# Nanobody variants against TRM112-like protein

The target was the multifunctional methyltransferase subunit TRM112-like protein from Rhabditomorpha.

Target sequence: MKLLTHNFLSSRFLKNVTNGYPLILRANQIANKEVEFNENFVLNMMPKLDYASLYNAAYSIGEAGNMPASLPDDWETNSSLLMELHRVMLCVEIVDGELECPDTGRKFPIKDGIPNLLVNENEV

Starting nanobody, numbered sequentially: QVQLVETGGGLVQTGGSLRLSCKASGRIFSQYAVGWFRQAPGKERDFVAKIEWSGGSTTYADSVKGRFTISRDNASNMVYLLMNNLKPEDTAVYYCAAGLDILLGEGLSDDIGYWGQGTQVTVSS

Predicted structure:
Amino acid sequence: MKLLTHNFLSSRFLKNVTNGYPLILRANQIANKEVEFNENFVLNMMPKLDYASLYNAAYSIGEAGNMPASLPDDWETNSSLLMELHRVMLCVEIVDGELECPDTGRKFPIKDGIPNLLVNENEV
Amino acid sequence: QVQLVETGGGLVQTGGSLRLSCKASGRIFSQYAVGWFRQAPGKERDFVAKIEWSGGSTTYADSVKGRFTISRDNASNMVYLLMNNLKPEDTAVYYCAAGLDILLGEGLSDDIGYWGQGTQVTVSS
């Protein structure tokens, strides 16, 4: 699972869940994958994501690197920051781990880099 | 576990029409979408269309807007791609995919857990 994917995951589809975001991330195995830098992808993705959730997830797994705790106003023109954001979003991969609903504690596996949020009909 | 089986590919003339079908075996939930991707020879797999499972909201790639229509039948777990006014550039292997709605978007398709085998569409001039 790319760390960017965690930013978009929630458990709001579950019965009795009002927030369900962010999911609590536990990484058992992390890989660093080479992904060709694409500045336009980073520029277009940043308005769509929750930066605080991205930073906190990266920090929690020891992958925050040189990410600032809050996004500076000039981030769009900071090439070293754009490259660091690219690394954190796309190059950091959770190969094995767990996602947990913050409201109910319902757990979802990450196996072979794939998050599994499939549930029974009676849970939704 | 979700299993996806595509049908309806084939050879068609420019300006023609085809309907692709995707049968989804298993359970698809409200955060999930079912969509179509295509891969031309020597190219990356490109997004074509998706339909959200809960609300039925549809999204299309710009290259197919107004020509292609995605629809579903919840009773049969079928998803359809009606392709009208086909062009030679629509020639590709078409894949059905199921996953979280955002993953069928640009840049996140690698984390999609459920793919069909693909069906060939060839548009001749």

All structures and binding effects here were computed, and none were measured.

## L100->T and D111->S

I'd call L100->T with D111->S a predicted loser for binding. These swaps removed a hydrophobic side chain and a negative charge from CDR3. Neither the starting design nor the variant docked convincingly, so contacts offered no explanation.

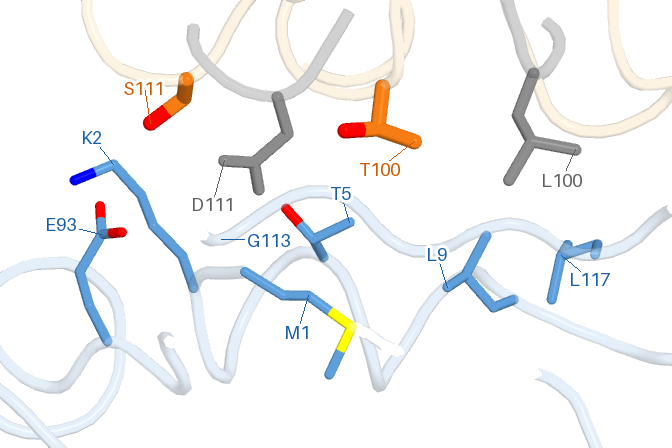
L100->T and D111->S near target M1, K2, T5 and L117, with old side chains gray, new ones orange and target residues blue. Throughout, dashed lines are the polar contacts of just the one model drawn; only those that persist from model to model count as bonds in the text.

## F29->Y and Y32->W

F29->Y with Y32->W appeared neutral for predicted binding. Both CDR1 positions stayed aromatic, and the nanobody's placement stayed uncertain. The starting design remained the current lead.

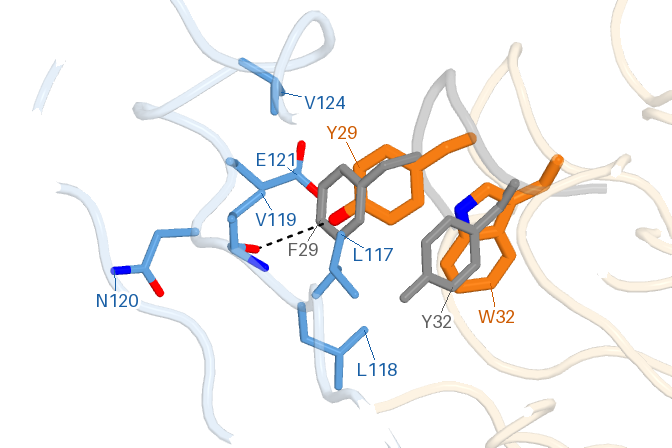
F29->Y and Y32->W near target L117, L118, V119 and N120.

## Q31->N and E106->L

Given Q31->N and E106->L, the variant was expected to surpass the current lead in binding. A credible interface emerged. In CDR1, N31 rested against target F13 and hydrogen-bonded to the backbone of target L117. In CDR3, L106 lay against target F8, a helix residue whose ring plausibly suited leucine better than charged glutamate. Both swaps were carried forward.

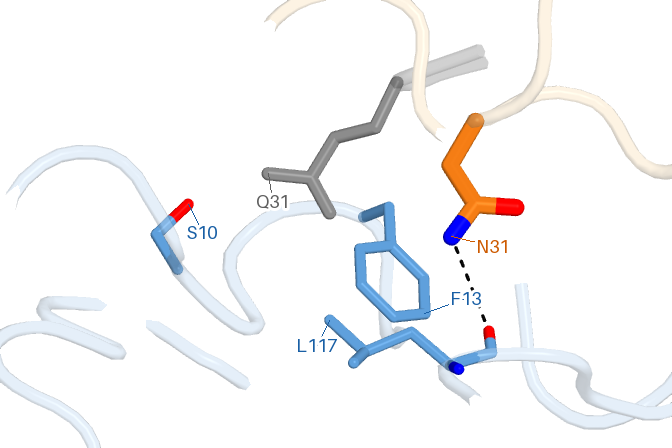
Q31->N beside target S10, F13 and L117.

## Y32->L and G113->S

The predicted binding call for Y32->L with G113->S was much weaker than the current lead. Binder Y32 had leaned on target L118, while binder G113, in CDR3, had grazed target I114. The variant had no reliable placement. Losing either the broad ring or glycine's backbone freedom could have been responsible.

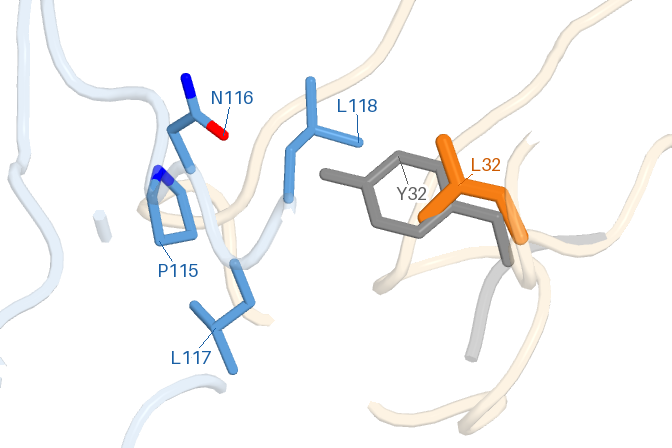
Y32->L, overlaid on the earlier design's pose, near target P115, N116, L117 and L118.

## I102->R and Y114->E

I'd call I102->R with Y114->E a heavy loser for predicted binding. Binder I102 had pressed against target F8, and binder Y114 had brushed target L118. The docking became uncertain, perhaps because both CDR3 swaps put charges beside nonpolar surfaces.

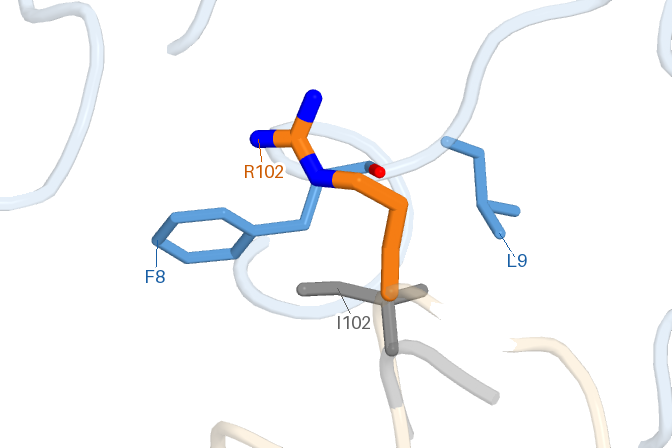
I102->R near target F8 and L9.

## Y32->F and D110->Y

Y32->F with D110->Y appeared to compromise predicted binding severely, and no dependable complex remained. Phenylalanine kept the ring that had met target L118, dropping only the hydroxyl. Tyrosine at CDR3 position 110 could not replace aspartate's salt bridge to target K2. That lost charge was a plausible cause, though it was not tested alone.

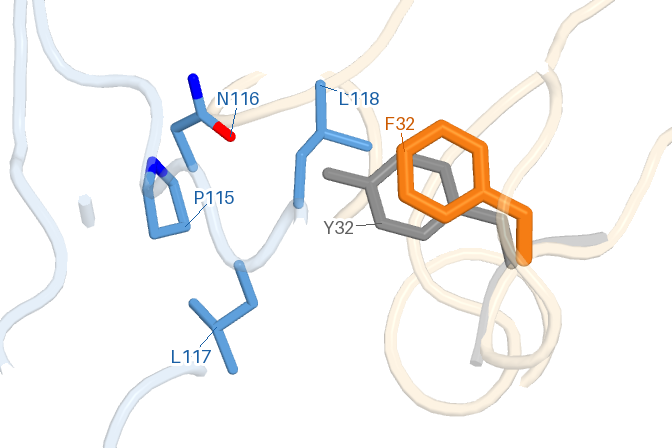
Y32->F, overlaid on the earlier design's pose, near target P115, N116, L117 and L118.

## I102->L and G113->Y

With I102->L and G113->Y, the variant was expected to bind far less well than the current lead. Its position on the target was unresolved. Leucine shifted the branching of the side chain that had touched target F8, while tyrosine added bulk where glycine had skimmed target I114. Either might have disturbed CDR3.

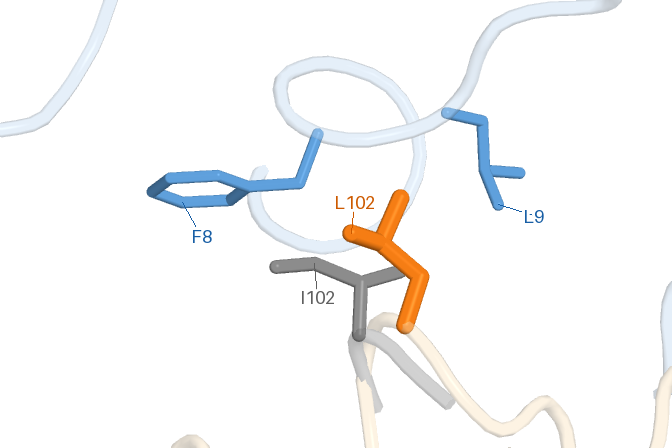
I102->L near target F8 and L9.

## F29->S and G105->L

For F29->S with G105->L, the call was greatly improved predicted binding. Binder F29 had covered target L118, V119 and N120. The smaller S29 kept the first two contacts and added a hydrogen bond to the V119 backbone. Binder Y32 also gained packing against target L117 and a hydrogen bond to its backbone.

I inferred that serine let CDR1 settle closer to this target loop. CDR3 position 105 made no lasting contact before or after, though an indirect contribution remained possible. This variant became the current lead.

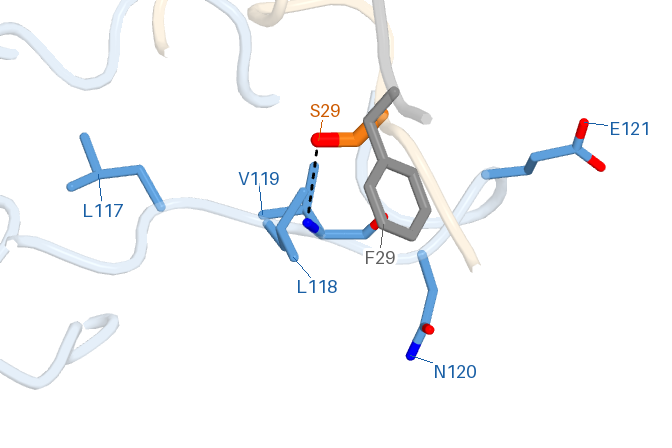
F29->S beside target L117, L118, V119 and N120.

## N31->Q and L106->E

I'd call N31->Q with L106->E, which restored two starting residues, a major loser for predicted binding. The longer Q31 still met target F13, but hydrogen-bonded to target S10 instead of the L117 backbone. E106 gave up target F8 and only grazed target F41. Binder S29 also lost its hold on target L118 and V119, suggesting that these contacts depended on one another.

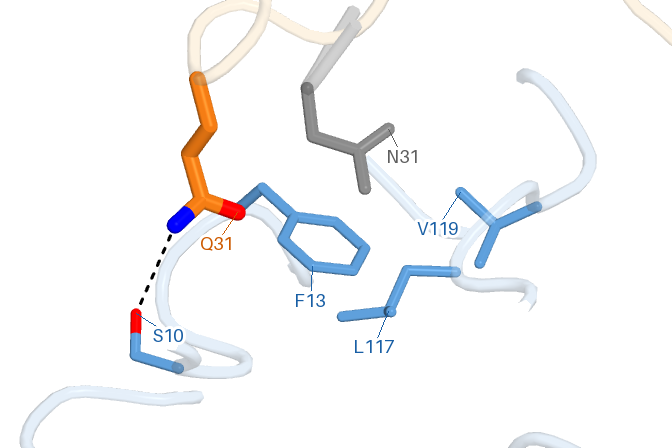
N31->Q beside target S10, F13, L117 and V119.

## S29->Y and D110->N

S29->Y with D110->N appeared to undermine modelled binding badly, leaving no trustworthy docking. Tyrosine may have crowded the spot where serine bonded to the target V119 backbone. Asparagine kept roughly the shape of binder D110, which had lain against target K2, but lacked the charge for their salt bridge.

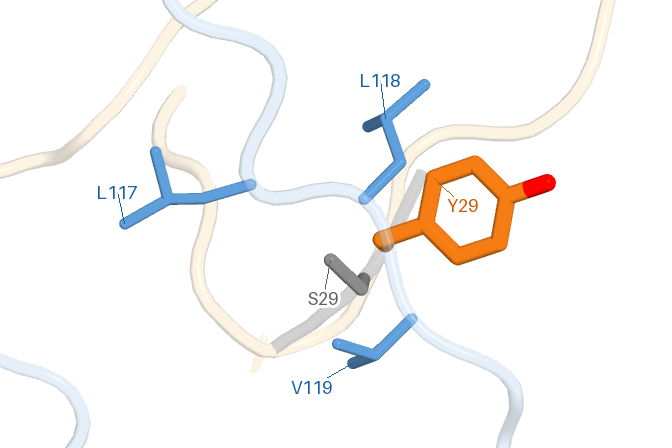
S29->Y near target L117, L118 and V119.

## I102->L and L106->F

Given I102->L and L106->F, binding was expected to fall far short of the current lead. Both original side chains had rested on target F8, yet neither replacement held a consistent target contact. Binder D110 also stopped packing against target K2. Hydrophobic character alone seemed insufficient here, and shape probably mattered too.

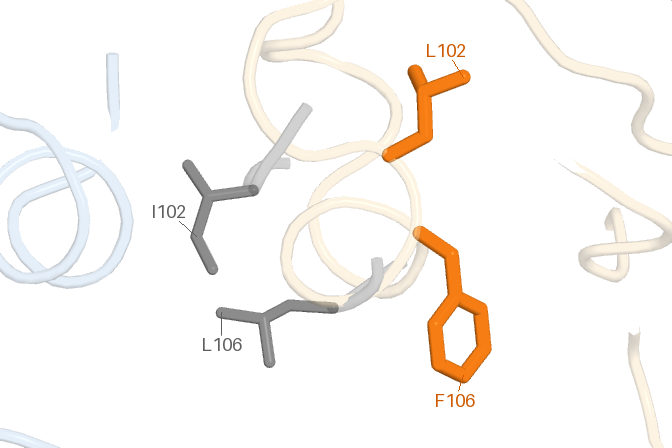
I102->L and L106->F, with the old binder overlaid on the new pose and no target residue close enough to draw.

## S29->M and I102->M

The binding prediction for S29->M with I102->M was sharply weakened, and the interface was no longer well defined. At position 29, a long nonpolar chain replaced the small serine beside target L118 and V119. At 102, a flexible chain replaced the branched one against target F8. Either could have spoiled a close fit.

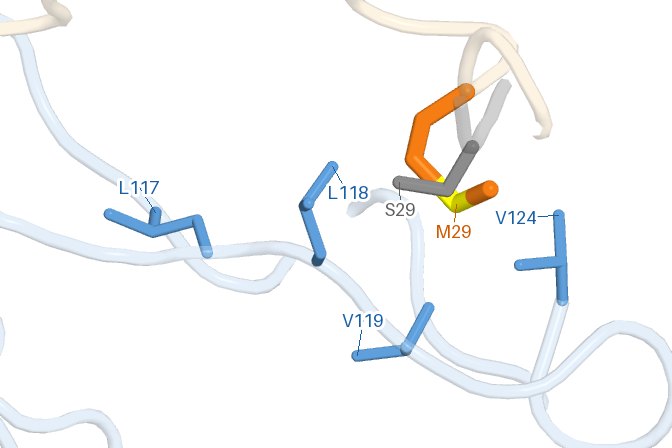
S29->M near target L117, L118, V119 and V124.

## S30->Y and L100->F

I'd call S30->Y with L100->F a loser for predicted binding, by a wide margin. In CDR1, S30 had only brushed target V124, whereas Y30 lay against V124 and E121 and hydrogen-bonded to the latter. Binder F100 kept leucine's contact with target L117 and added L9 and P115.

However, binder S29 lost its packing on target V119, and binder Y32 its packing on target L118. The larger rings may have gained their contacts by displacing more valuable ones.

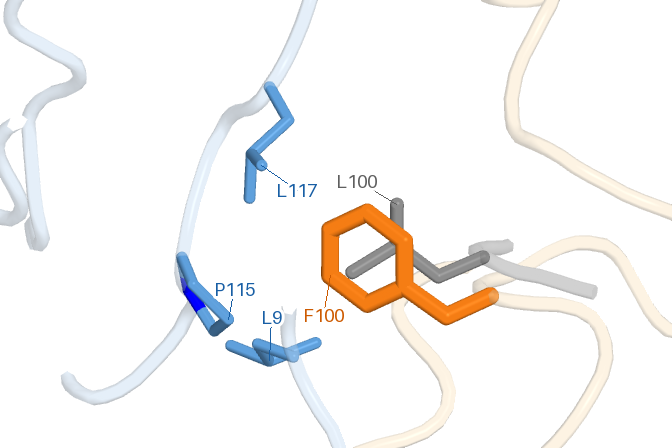
L100->F beside target L9, P115 and L117.

## I28->L and L104->F

I28->L with L104->F appeared to boost predicted binding. The swapped residues' own contacts did not explain it: CDR1 position 28 still just grazed target L118, and CDR3 position 104 still had no persistent partner. Binder L108 did gain contact with target L4, possibly through a shift in CDR3. Both swaps joined the current lead.

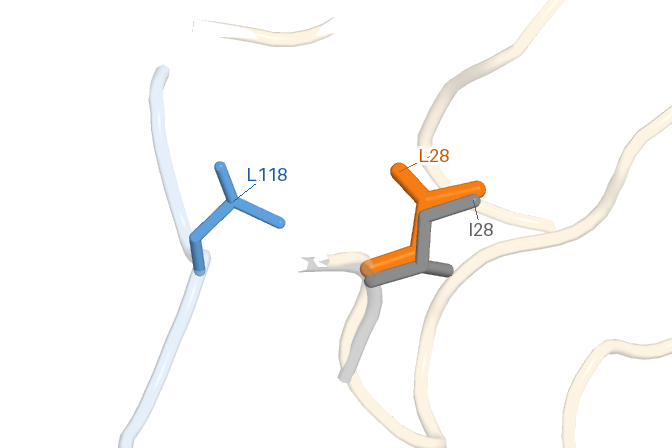
I28->L beside target L118.

## L103->F and L106->H

With L103->F and L106->H, the variant was expected to trail the current lead badly in binding. It could not be placed with confidence. Binder L103 had lightly touched target T5, and L106 had sat against target F8. Phenylalanine may have been too bulky, or histidine too polar, for this helix face.

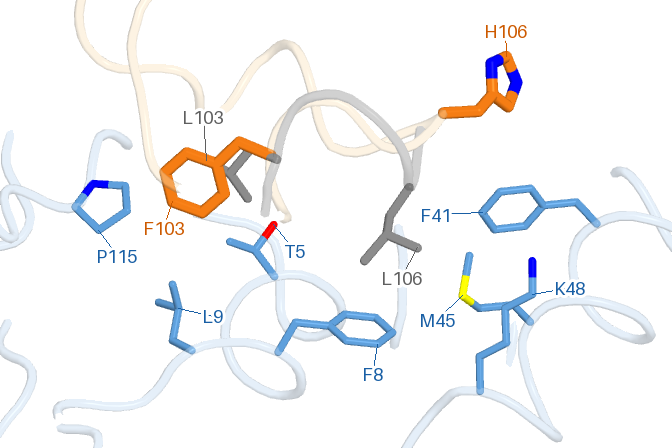
L103->F and L106->H near target T5, F8, L9, F41 and M45.

## R27->T and N31->V

The call on R27->T with N31->V was much weaker predicted binding, with no convincing complex. In CDR1, R27 had hydrogen-bonded to target N120 and the V119 backbone, and threonine probably lacked that reach. Valine had no side-chain amide to offer where binder N31 had met target F13 and bonded to the L117 backbone.

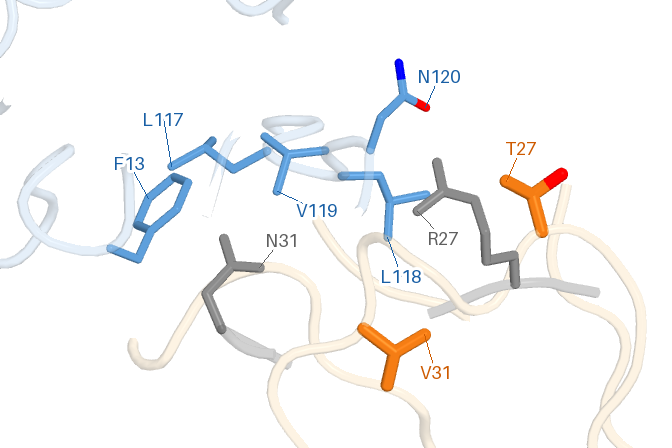
R27->T and N31->V, overlaid on the earlier design's pose, near target F13, L117, V119 and N120.

## Y32->W and I102->F

I'd call Y32->W with I102->F a big loser for predicted binding. Binder Y32 had packed against target L117 and L118 and hydrogen-bonded to both backbones. W32 kept only the L118 packing. Binder S29 lost target V119, and binder N31 slipped off target F13.

Meanwhile, F102 nestled against target T5, F8 and L9, where isoleucine had by then only skimmed the last two. Binder R27 gained target E121, and binder L106 gained target M45. The extra packing apparently could not offset the disrupted CDR1 bonds.

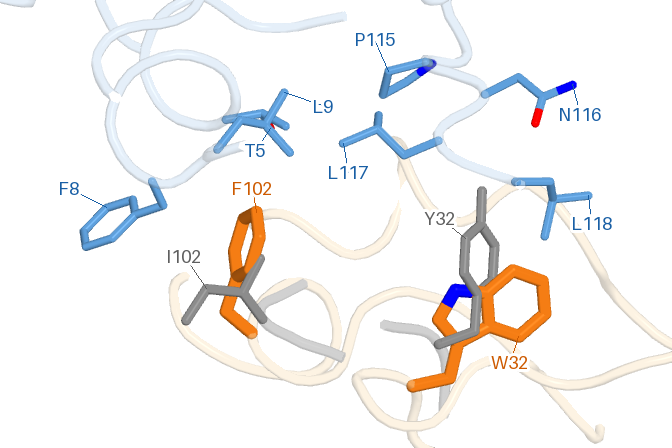
Y32->W and I102->F beside target T5, F8, L9, L117 and L118.

## L28->P and N31->D

L28->P with N31->D appeared to reduce predicted binding greatly. Binder P28 grazed target L118 as leucine had, but D31 lost the bond to the target L117 backbone and hardly reached F13. Binder R27 and S29 both lost their bonds to the target V119 backbone, and S29 its packing there.

Binder L100, I102 and L106 gained packing on target L9, F8 and M45 respectively, without rescuing the variant. Aspartate lacks asparagine's side-chain hydrogen-bond donor and proline restricts the backbone, so either could have unsettled CDR1.

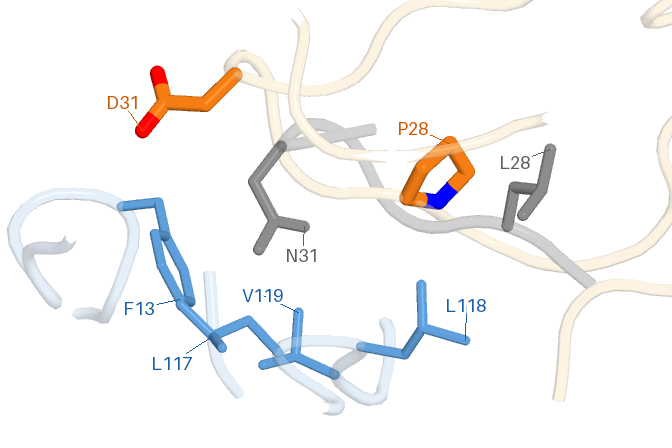
L28->P and N31->D beside target F13, L117, L118 and V119.

## The final design

The best design overall carried I28->L, F29->S, Q31->N, L104->F, G105->L and E106->L. It had a confidently modelled interface and was predicted to bind far better than the start.

Final sequence: QVQLVETGGGLVQTGGSLRLSCKASGRLSSNYAVGWFRQAPGKERDFVAKIEWSGGSTTYADSVKGRFTISRDNASNMVYLLMNNLKPEDTAVYYCAAGLDILFLLGLSDDIGYWGQGTQVTVSS

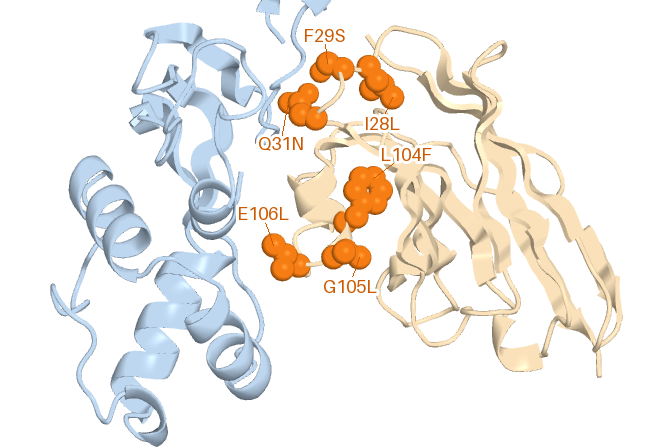
The final complex, with the target pale blue, the binder pale orange and side chains changed from the start as orange spheres.

## What this target wants

Because swaps always came in pairs, preferences at single positions remain inferences.

Along the target's L117 to N120 loop, the predictions favored hydrogen bonds from CDR1, mostly to backbone. That meant a long donor at binder position 27 (arginine), a small polar residue at 29 (serine), a short neutral amide at 31 (asparagine, also meeting target F13) and tyrosine at 32. Binder L100 added packing on target L117.

On the helix bearing target L4, T5 and F8, they favored branched aliphatic side chains: binder L106 and L108, with I102 at the edge. Nearby, they favored aspartates. Binder D110 formed salt bridges to target K2 and K33, while D111 touched target M1 and hydrogen-bonded to T5 and the K2 backbone.

The predictions argued against bulk at binder position 29, replacing N31 or Y32, charges or rings facing target F8, and removing the charge at binder 110. Above all, they disfavored extra packing that cost CDR1 its grip on the target loop.